Shaping a nanobody interface on a DinI family protein

A tryptophan on a helix near the C-terminus of the target, a DinI family protein, is the landmark of the site, where all three binding loops of a nanobody meet it or its neighbours. Every structure here is computed, and every shift in binding is a prediction rather than a laboratory measurement.

The target sequence is: MKIELAIDRMKKLPDGAIPELESELLKRLSKQFDNCQLTIKRASNDGLSVFGGDKNEVEQILQETWESADEWFY

The starting nanobody is: QVQLQESGGGLVQAGGSLRLSCAASGSISSFDILGWYRQAPGKQRELVAHSYSARRTTYADSVKGRFTISRDNAKNTVYLQMNSLKPEDTAVYYCNAEPLLWKSPTENYWGQGTQVTVSS

Predicted structure:
């Protein structure tokens, strides 16, 4: 499964946010899916592309990750 | 749809303190970035502080060390503690909620603003 997540470059993020999000998302994705590859990039628009898997399941994991940000984003 | 309502503004002497509150009518867990902005007369709206989680926050250089943003997800409320206020802090302060994730169709939500006036 390959996952490409784009975050709008106009959104302000604290330093180190992308690697921290990438690490946490890979951890959660690997619990449900085998052989996950994740790329997070800043782009002109937000976006999600999922290859070889169910986009809705990935979207739910993304939402749960941010809803629990107090557990991992410090 | 989320509505944001600021409170706690007012008139204060320089060196004083105020605490602003922003109550959300819907769940703020759908929004990953909560913030405070301010706009002085004749100036553009500027960022004061962002909260990405209870422990991850950022501040404008002009307010670092004096202002603290915090959130209480159970009460759907965001706070801005403002200490050591200066006349330059005089502005209308706006609460903002923004989704971080692309999939949310939710736009940025803004409160109506609360006036903070620092005298002397």
């Amino acid at each position: 499964m390959k996952i490409e997540l784009a975050i709008d470059r106009m959104k302000k993020l604290p330093d180190g946010a992308i690697p921290e999000l990438e690490s946490e998302l890979l951890k959660r994705l690997s619990k449900q899916f085998d052989n996950c590859q994740l790329t997070i990039k800043r782009a002109s628009n937000d976006g999600l592309s999922v290859f070889g898997g169910d986009k809705n399941e990935v979207e739910q994991i993304l939402q749960e990750t941010w809803e629990s940000a107090d557990e991992w984003f410090y | 749809q989320v509505q944001l309502q600021e409170s706690g503004g007012g008139l204060v002497q320089a060196g004083g303190s105020l605490r602003l509150s922003c109550a959300a009518s819907g769940s703020i867990s759908s929004f990953d970035i909560l913030g405070w902005y301010r706009q002085a007369p004749g100036k553009q709206r500027e960022l004061v502080a962002h909260s990405y989680s209870a422990r991850r926050t950022t501040y404008a250089d002009s307010v670092k060390g004096r202002f603290t943003i915090s959130r209480d997800n159970a009460k759907n409320t965001v706070y801005l503690q403002m200490n050591s206020l200066k006349p330059e802090d005089t502005a209308v302060y706006y609460c903002n909620a923004e989704p971080l994730l692309w999939k949310s169709p939710t736009e940025n939500y803004w409160g109506q603003g609360t006036q903070v006036t620092v005298s002397s």

Numbering runs sequentially along each chain, without an antibody scheme. That tryptophan, target W66, initially touches binder D32 in CDR1 and L100 and L101 in CDR3. CDR2 lies against the target's K12 to P14 loop and its terminal F73 and Y74, while binder W102 reaches toward target L5 and L62. All changes are in the binder, and each mutant is built on and compared with the current lead, at first the starting nanobody.

The first mutant combines Y52I in CDR2 with L100D in CDR3, and predicted binding is reduced. No reliable complex emerges. Binder Y52 had hydrogen bonded to the target's K12 backbone and covered P14 and F73, while L100 lay against target L13 and W66. A carboxylate plausibly suits those hydrophobic neighbours poorly, though either change could be responsible.

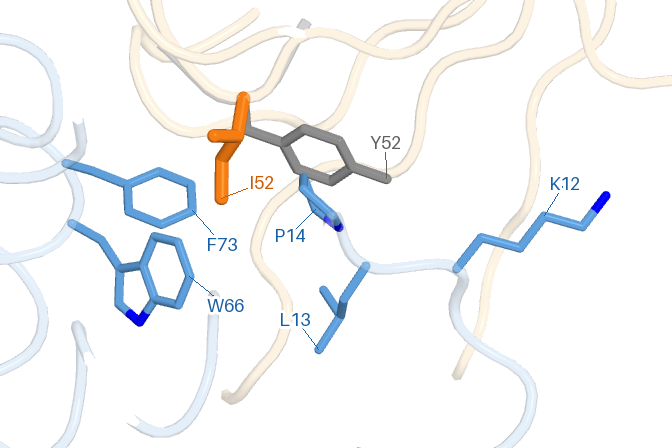
Y52I beside target K12, L13, P14, W66 and F73, with the old side chain gray, the new one orange and target residues blue. Here and below, any dashes link polar atoms that lie close in one sampled model; a bond that most other predictions lack is treated as absent in the text.

With R56Y in CDR2 and P99V in CDR3, predicted binding is improved. Binder Y56 rests on target P14, G16 and F73, and neighbouring R55 takes over the old arginine's salt bridge to target E20 and hydrogen bond to the Y74 backbone. V99 lacks the proline's backbone bond to target K11, but binder F31 gains contact with target W72. The gain may reflect this broader rearrangement, and both changes enter the current lead.

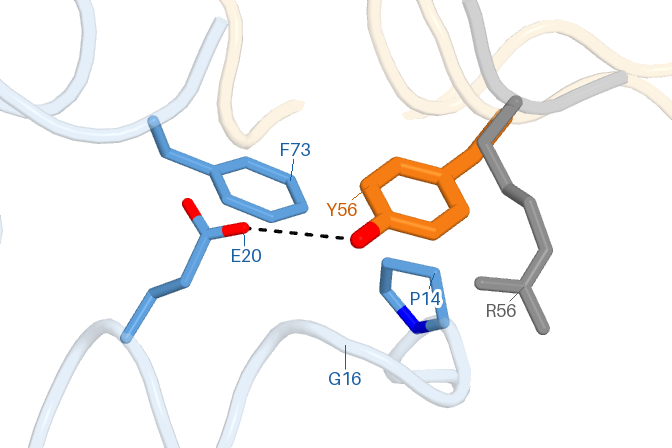
R56Y near target P14, G16, E20 and F73, with the old binder laid onto the new pose.

Pairing S30N in CDR1 with E98N in CDR3 has a strongly negative predicted effect, and the binder finds no dependable placement. In the current lead, S30 hydrogen bonds to target A69, D70 and F73, and E98 forms a salt bridge with target K12. Asparagine may crowd the first site and cannot supply the charge at the second.

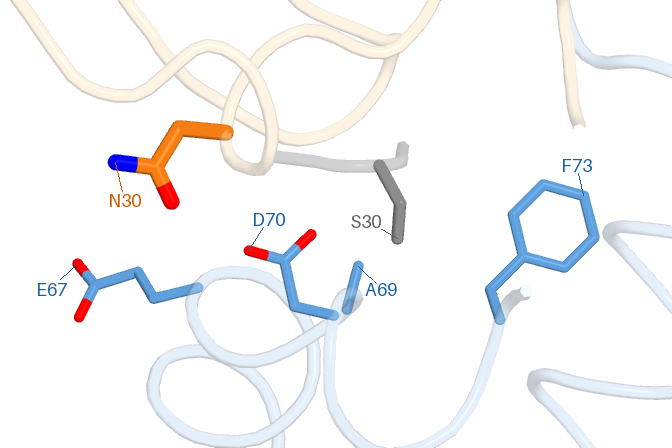
S30N near target E67, A69, D70 and F73, with the mutant laid onto the earlier pose.

S30G and Y52L together improve predicted binding. Binder G30 trades the serine's hydrogen bonds for a main-chain bond with target E67, so the hydroxyl is evidently dispensable. L52 exchanges the tyrosine's contact with target K12 for F73 while keeping P14, a nonpolar pair well suited to leucine. Their separate contributions are unknown, and both are carried forward.

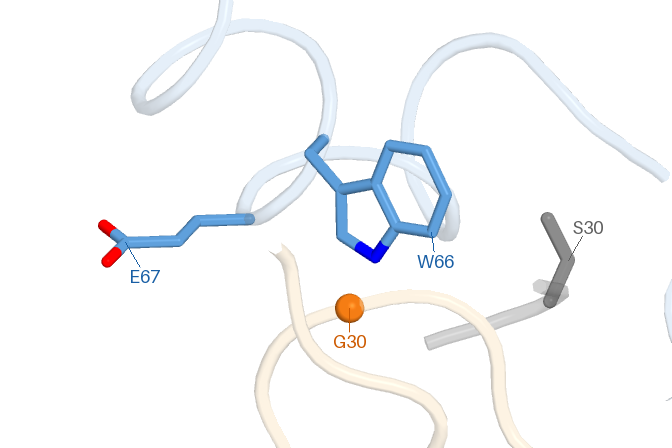
S30G beside target W66 and E67, with the old binder laid onto the new pose.

For F31Y in CDR1 with Y56N, predicted binding is greatly reduced. Binder F31 sits among target L13, W66, A69, W72 and F73. Tyrosine keeps these neighbours and adds A17, but brings a hydroxyl into hydrophobic surroundings. N56 gives up the ring's contacts with target P14, G16 and F73 and only grazes D15, and binder R55 loses its salt bridge. Both changes offer plausible penalties.

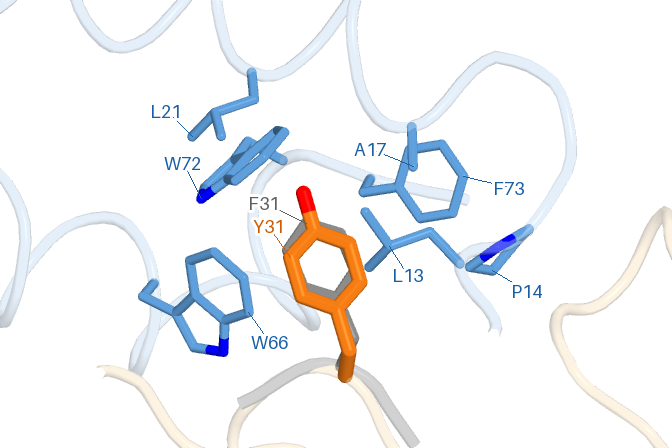
F31Y among target L13, P14, A17, L21, W66, W72 and F73.

F31Y appears again with R55L in CDR2, and the predicted effect is strongly negative. No convincing pose is obtained. Leucine cannot reproduce the arginine's bonds to target E20 and the Y74 backbone. The binder's added hydroxyl at position 31 may also cost something, but it has not been tested alone.

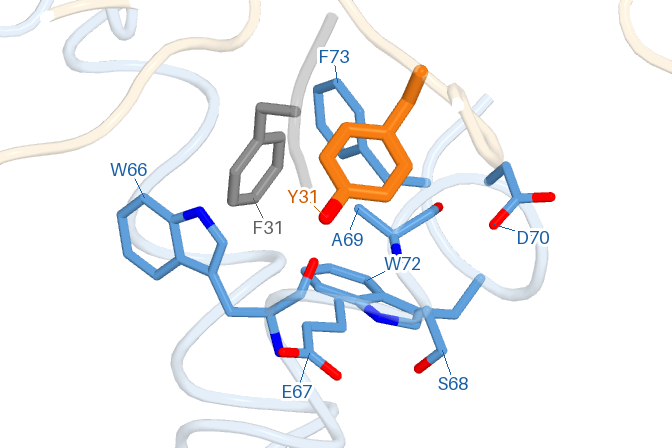
F31Y near target W66, A69, W72 and F73, with the mutant laid onto the earlier pose.

The mutant carrying R55F and L100H shows greatly reduced predicted binding. Binder F55 makes no lasting contact in place of the salt bridge. H100 keeps a backbone bond to target W66 but shifts from K12 and L13 to K11 and K12, and binder L52 leaves target P14 and F73. Lost charge pairing and lost hydrophobic contact probably both matter.

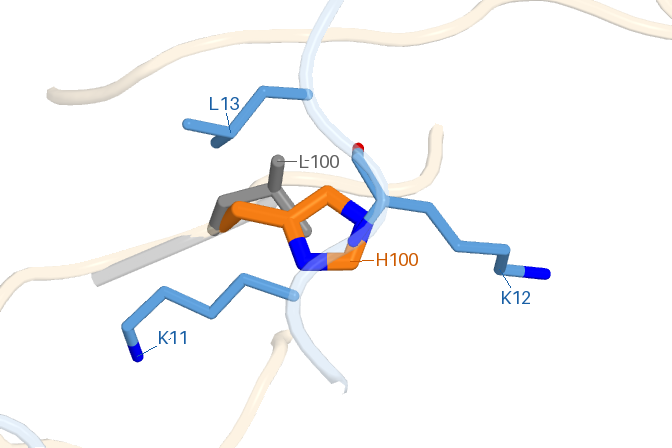
L100H beside target K11, K12 and L13.

R55K with Y56R leaves predicted binding essentially unchanged. Binder K55 merely leans on target Y74, but R56 now supplies the salt bridge to E20 and the bond to the Y74 backbone, as it did at the start. This suggests that either position can provide the arginine. The current lead is retained.

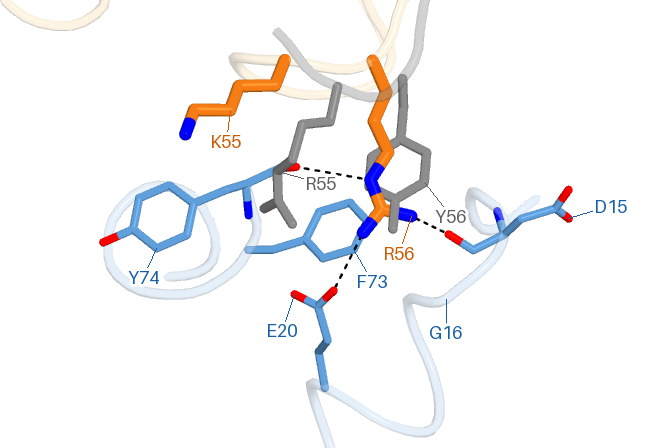
Y56R and R55K near target D15, G16, E20, F73 and Y74, with the old binder laid onto the new pose.

The predicted effect of S29K in CDR1 with L52S is negative. Binder K29 comes against target E67 without forming a salt bridge, and G30 loses its bond to that residue. S52 still touches target P14 but no longer F73, presumably because serine is too small and polar to cover both.

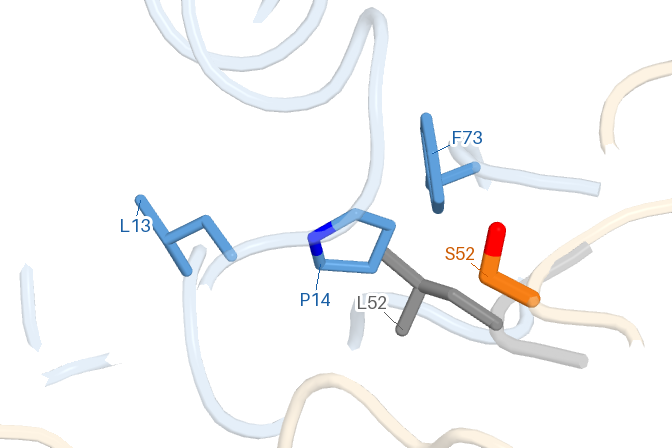
L52S beside target L13, P14 and F73.

Combining F31L with W102M in CDR3 sharply reduces predicted binding and leaves the pose uncertain. Binder W102 had spanned target L5, D46, G47, L62, Q63 and W66 and hydrogen bonded to E59. Methionine has neither the indole's breadth nor its donor group, and leucine removes the aromatic ring at binder position 31 as well.

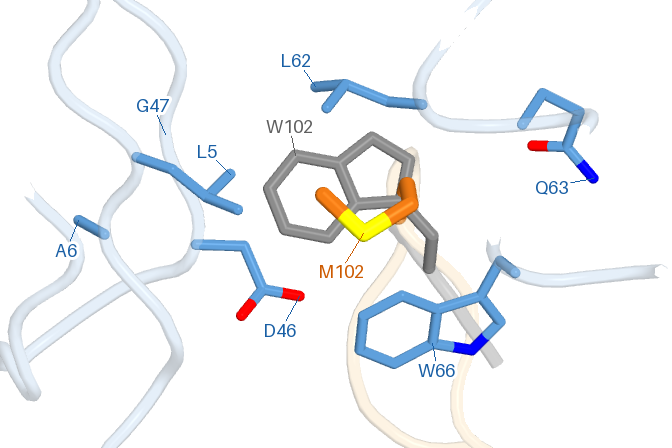
W102M near target L5, A6, D46, G47, L62, Q63 and W66.

When F31L is paired instead with L100I, predicted binding is reduced, though less severely. Binder L31 keeps target W66, A69, W72 and F73, while I100 moves from K12 and L13 to K11. Neither now reaches target L13, which may explain the decline. The milder outcome also points to W102M as a substantial cost in the preceding mutant.

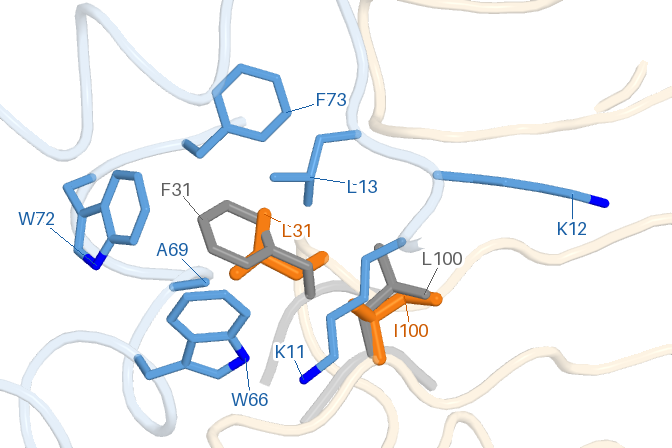
F31L and L100I among target K11, K12, L13, W66, A69, W72 and F73.

Predicted binding is about the same with F31I and the CDR3 change K103G, and neither is adopted. Binder I31 loses target W72 but holds L13, W66, A69 and F73. G103 gives up the lysine's salt bridge to target E59 while preserving a backbone bond to D46. Unless opposing effects cancel, neither the ring nor that salt bridge seems essential.

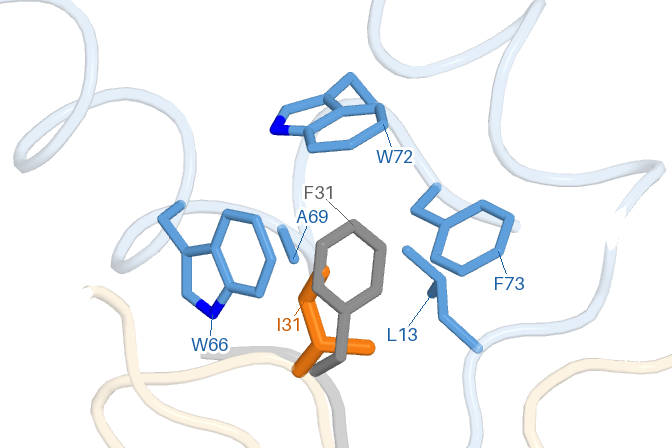
F31I among target L13, W66, A69, W72 and F73.

R55Y and L101I have a strongly negative predicted effect. Binder I101 keeps the leucine's backbone bond to target K11, whereas Y55 rests on Y74 and forfeits the salt bridge to E20. As with leucine and phenylalanine at position 55, no arginine is present at 56 to compensate, making the lost pairing the likelier cause.

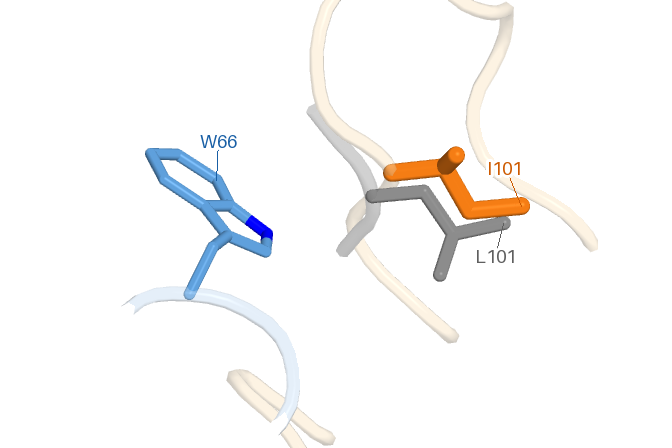
L101I near target W66.

S29D with F31V reduces predicted binding. Binder V31 retains only target W66 and A69, apparently too short to reach L13, W72 and F73. D29 meanwhile sits against the like-charged target E67, and binder G30 loses its main-chain bond there.

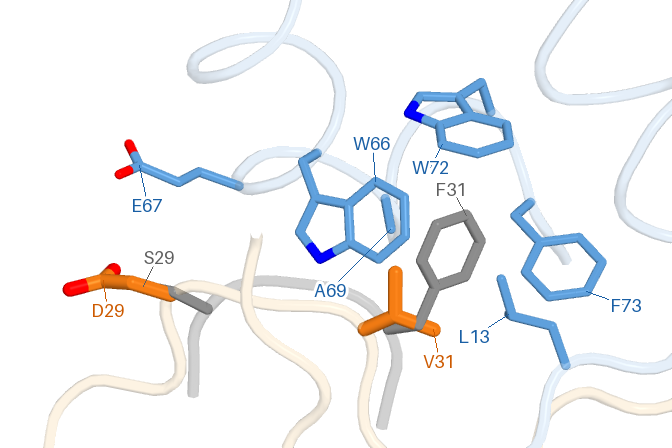
F31V and S29D near target L13, W66, E67, A69, W72 and F73.

With S29D and L100A, the predicted effect is strongly negative, and no trustworthy complex forms. Alanine is unlikely to span target K12 and L13 as binder L100 does, and the aspartate again risks repulsion from target E67.

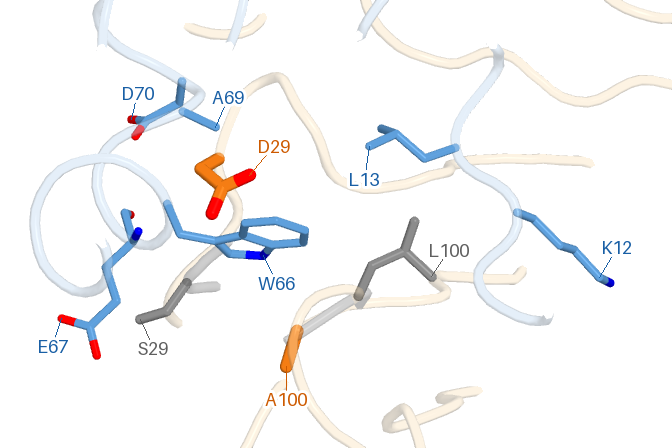
L100A and S29D near target K12, L13, W66, E67, A69 and D70, with the mutant laid onto the earlier pose.

D32V in CDR1 with S104E in CDR3 improves predicted binding, and this mutant becomes the current lead. Direct contacts do not explain the gain: binder position 32 has no persistent partner before or after, and 104 only brushes target K11. New hydrogen bonds from binder S29 to the target's E67 backbone and from the G30 backbone to target D70 suggest that CDR1 settles more favorably.

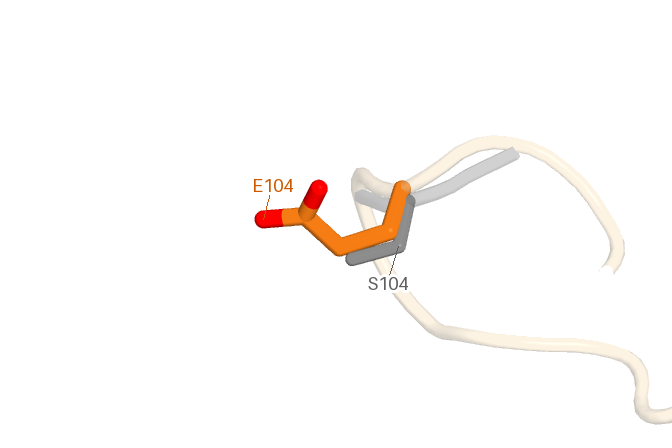
S104E, with no target residue close enough to be drawn.

For G30Y with L101F, predicted binding is reduced. Binder Y30 lies against target E67 but loses the glycine's backbone bonds to E67 and D70, perhaps because its bulk prevents a close approach. F101 preserves the backbone bond to target K11, although adjacent L100 loses contact with target K12.

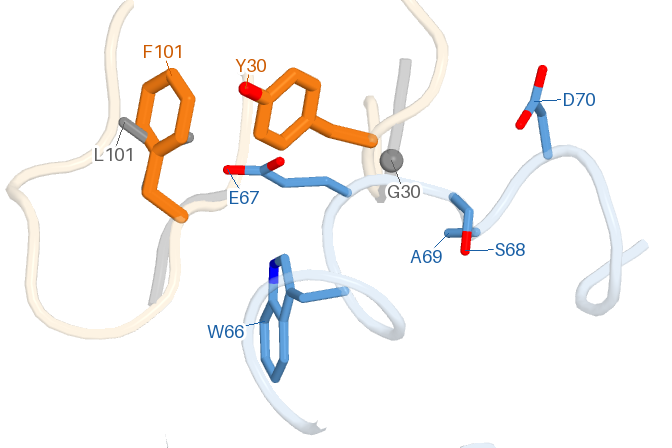
G30Y and L101F near target W66, E67, S68, A69 and D70.

The best design overall carries S30G, D32V, Y52L, R56Y, P99V and S104E. Its modelled interface is confident, and its predicted binding is greatly improved over the start.

Its sequence is: QVQLQESGGGLVQAGGSLRLSCAASGSISGFVILGWYRQAPGKQRELVAHSLSARYTTYADSVKGRFTISRDNAKNTVYLQMNSLKPEDTAVYYCNAEVLLWKEPTENYWGQGTQVTVSS

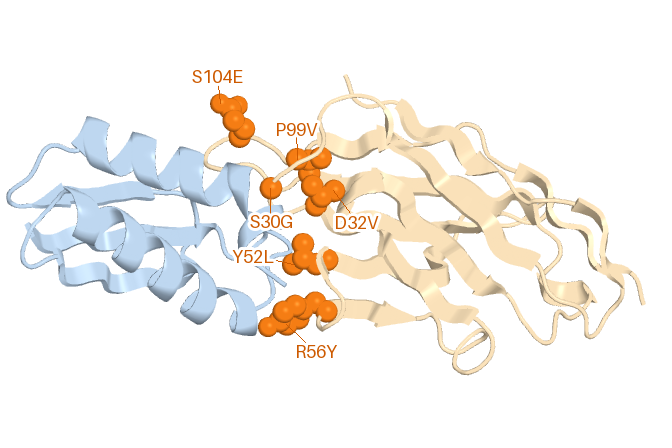
The final complex, with the target pale blue, the binder pale orange and side chains differing from the start as orange spheres.

On this target, the predictions favor hydrophobic contacts bordered by charge pairs and backbone hydrogen bonds, although paired changes leave each individual preference an inference. Binder position 31 suits phenylalanine, or possibly isoleucine, reaching target L13, W66 and F73. Leucine at binder 100 covers target K12 and L13, and tryptophan at 102 spans L5, L62 and W66. In CDR2, leucine at 52 and tyrosine at 56 share target P14 and F73. An arginine at binder 55 or 56 should pair with target E20, while binder E98 complements target K12 and glycine at binder 30 brings the backbone close to target E67 and D70.

The predictions argue against leaving target E20 without an arginine, replacing binder L100 or W102, placing tyrosine, leucine or valine at 31, shrinking 52 to serine or 56 to asparagine, and putting charge at 29 or bulk at 30.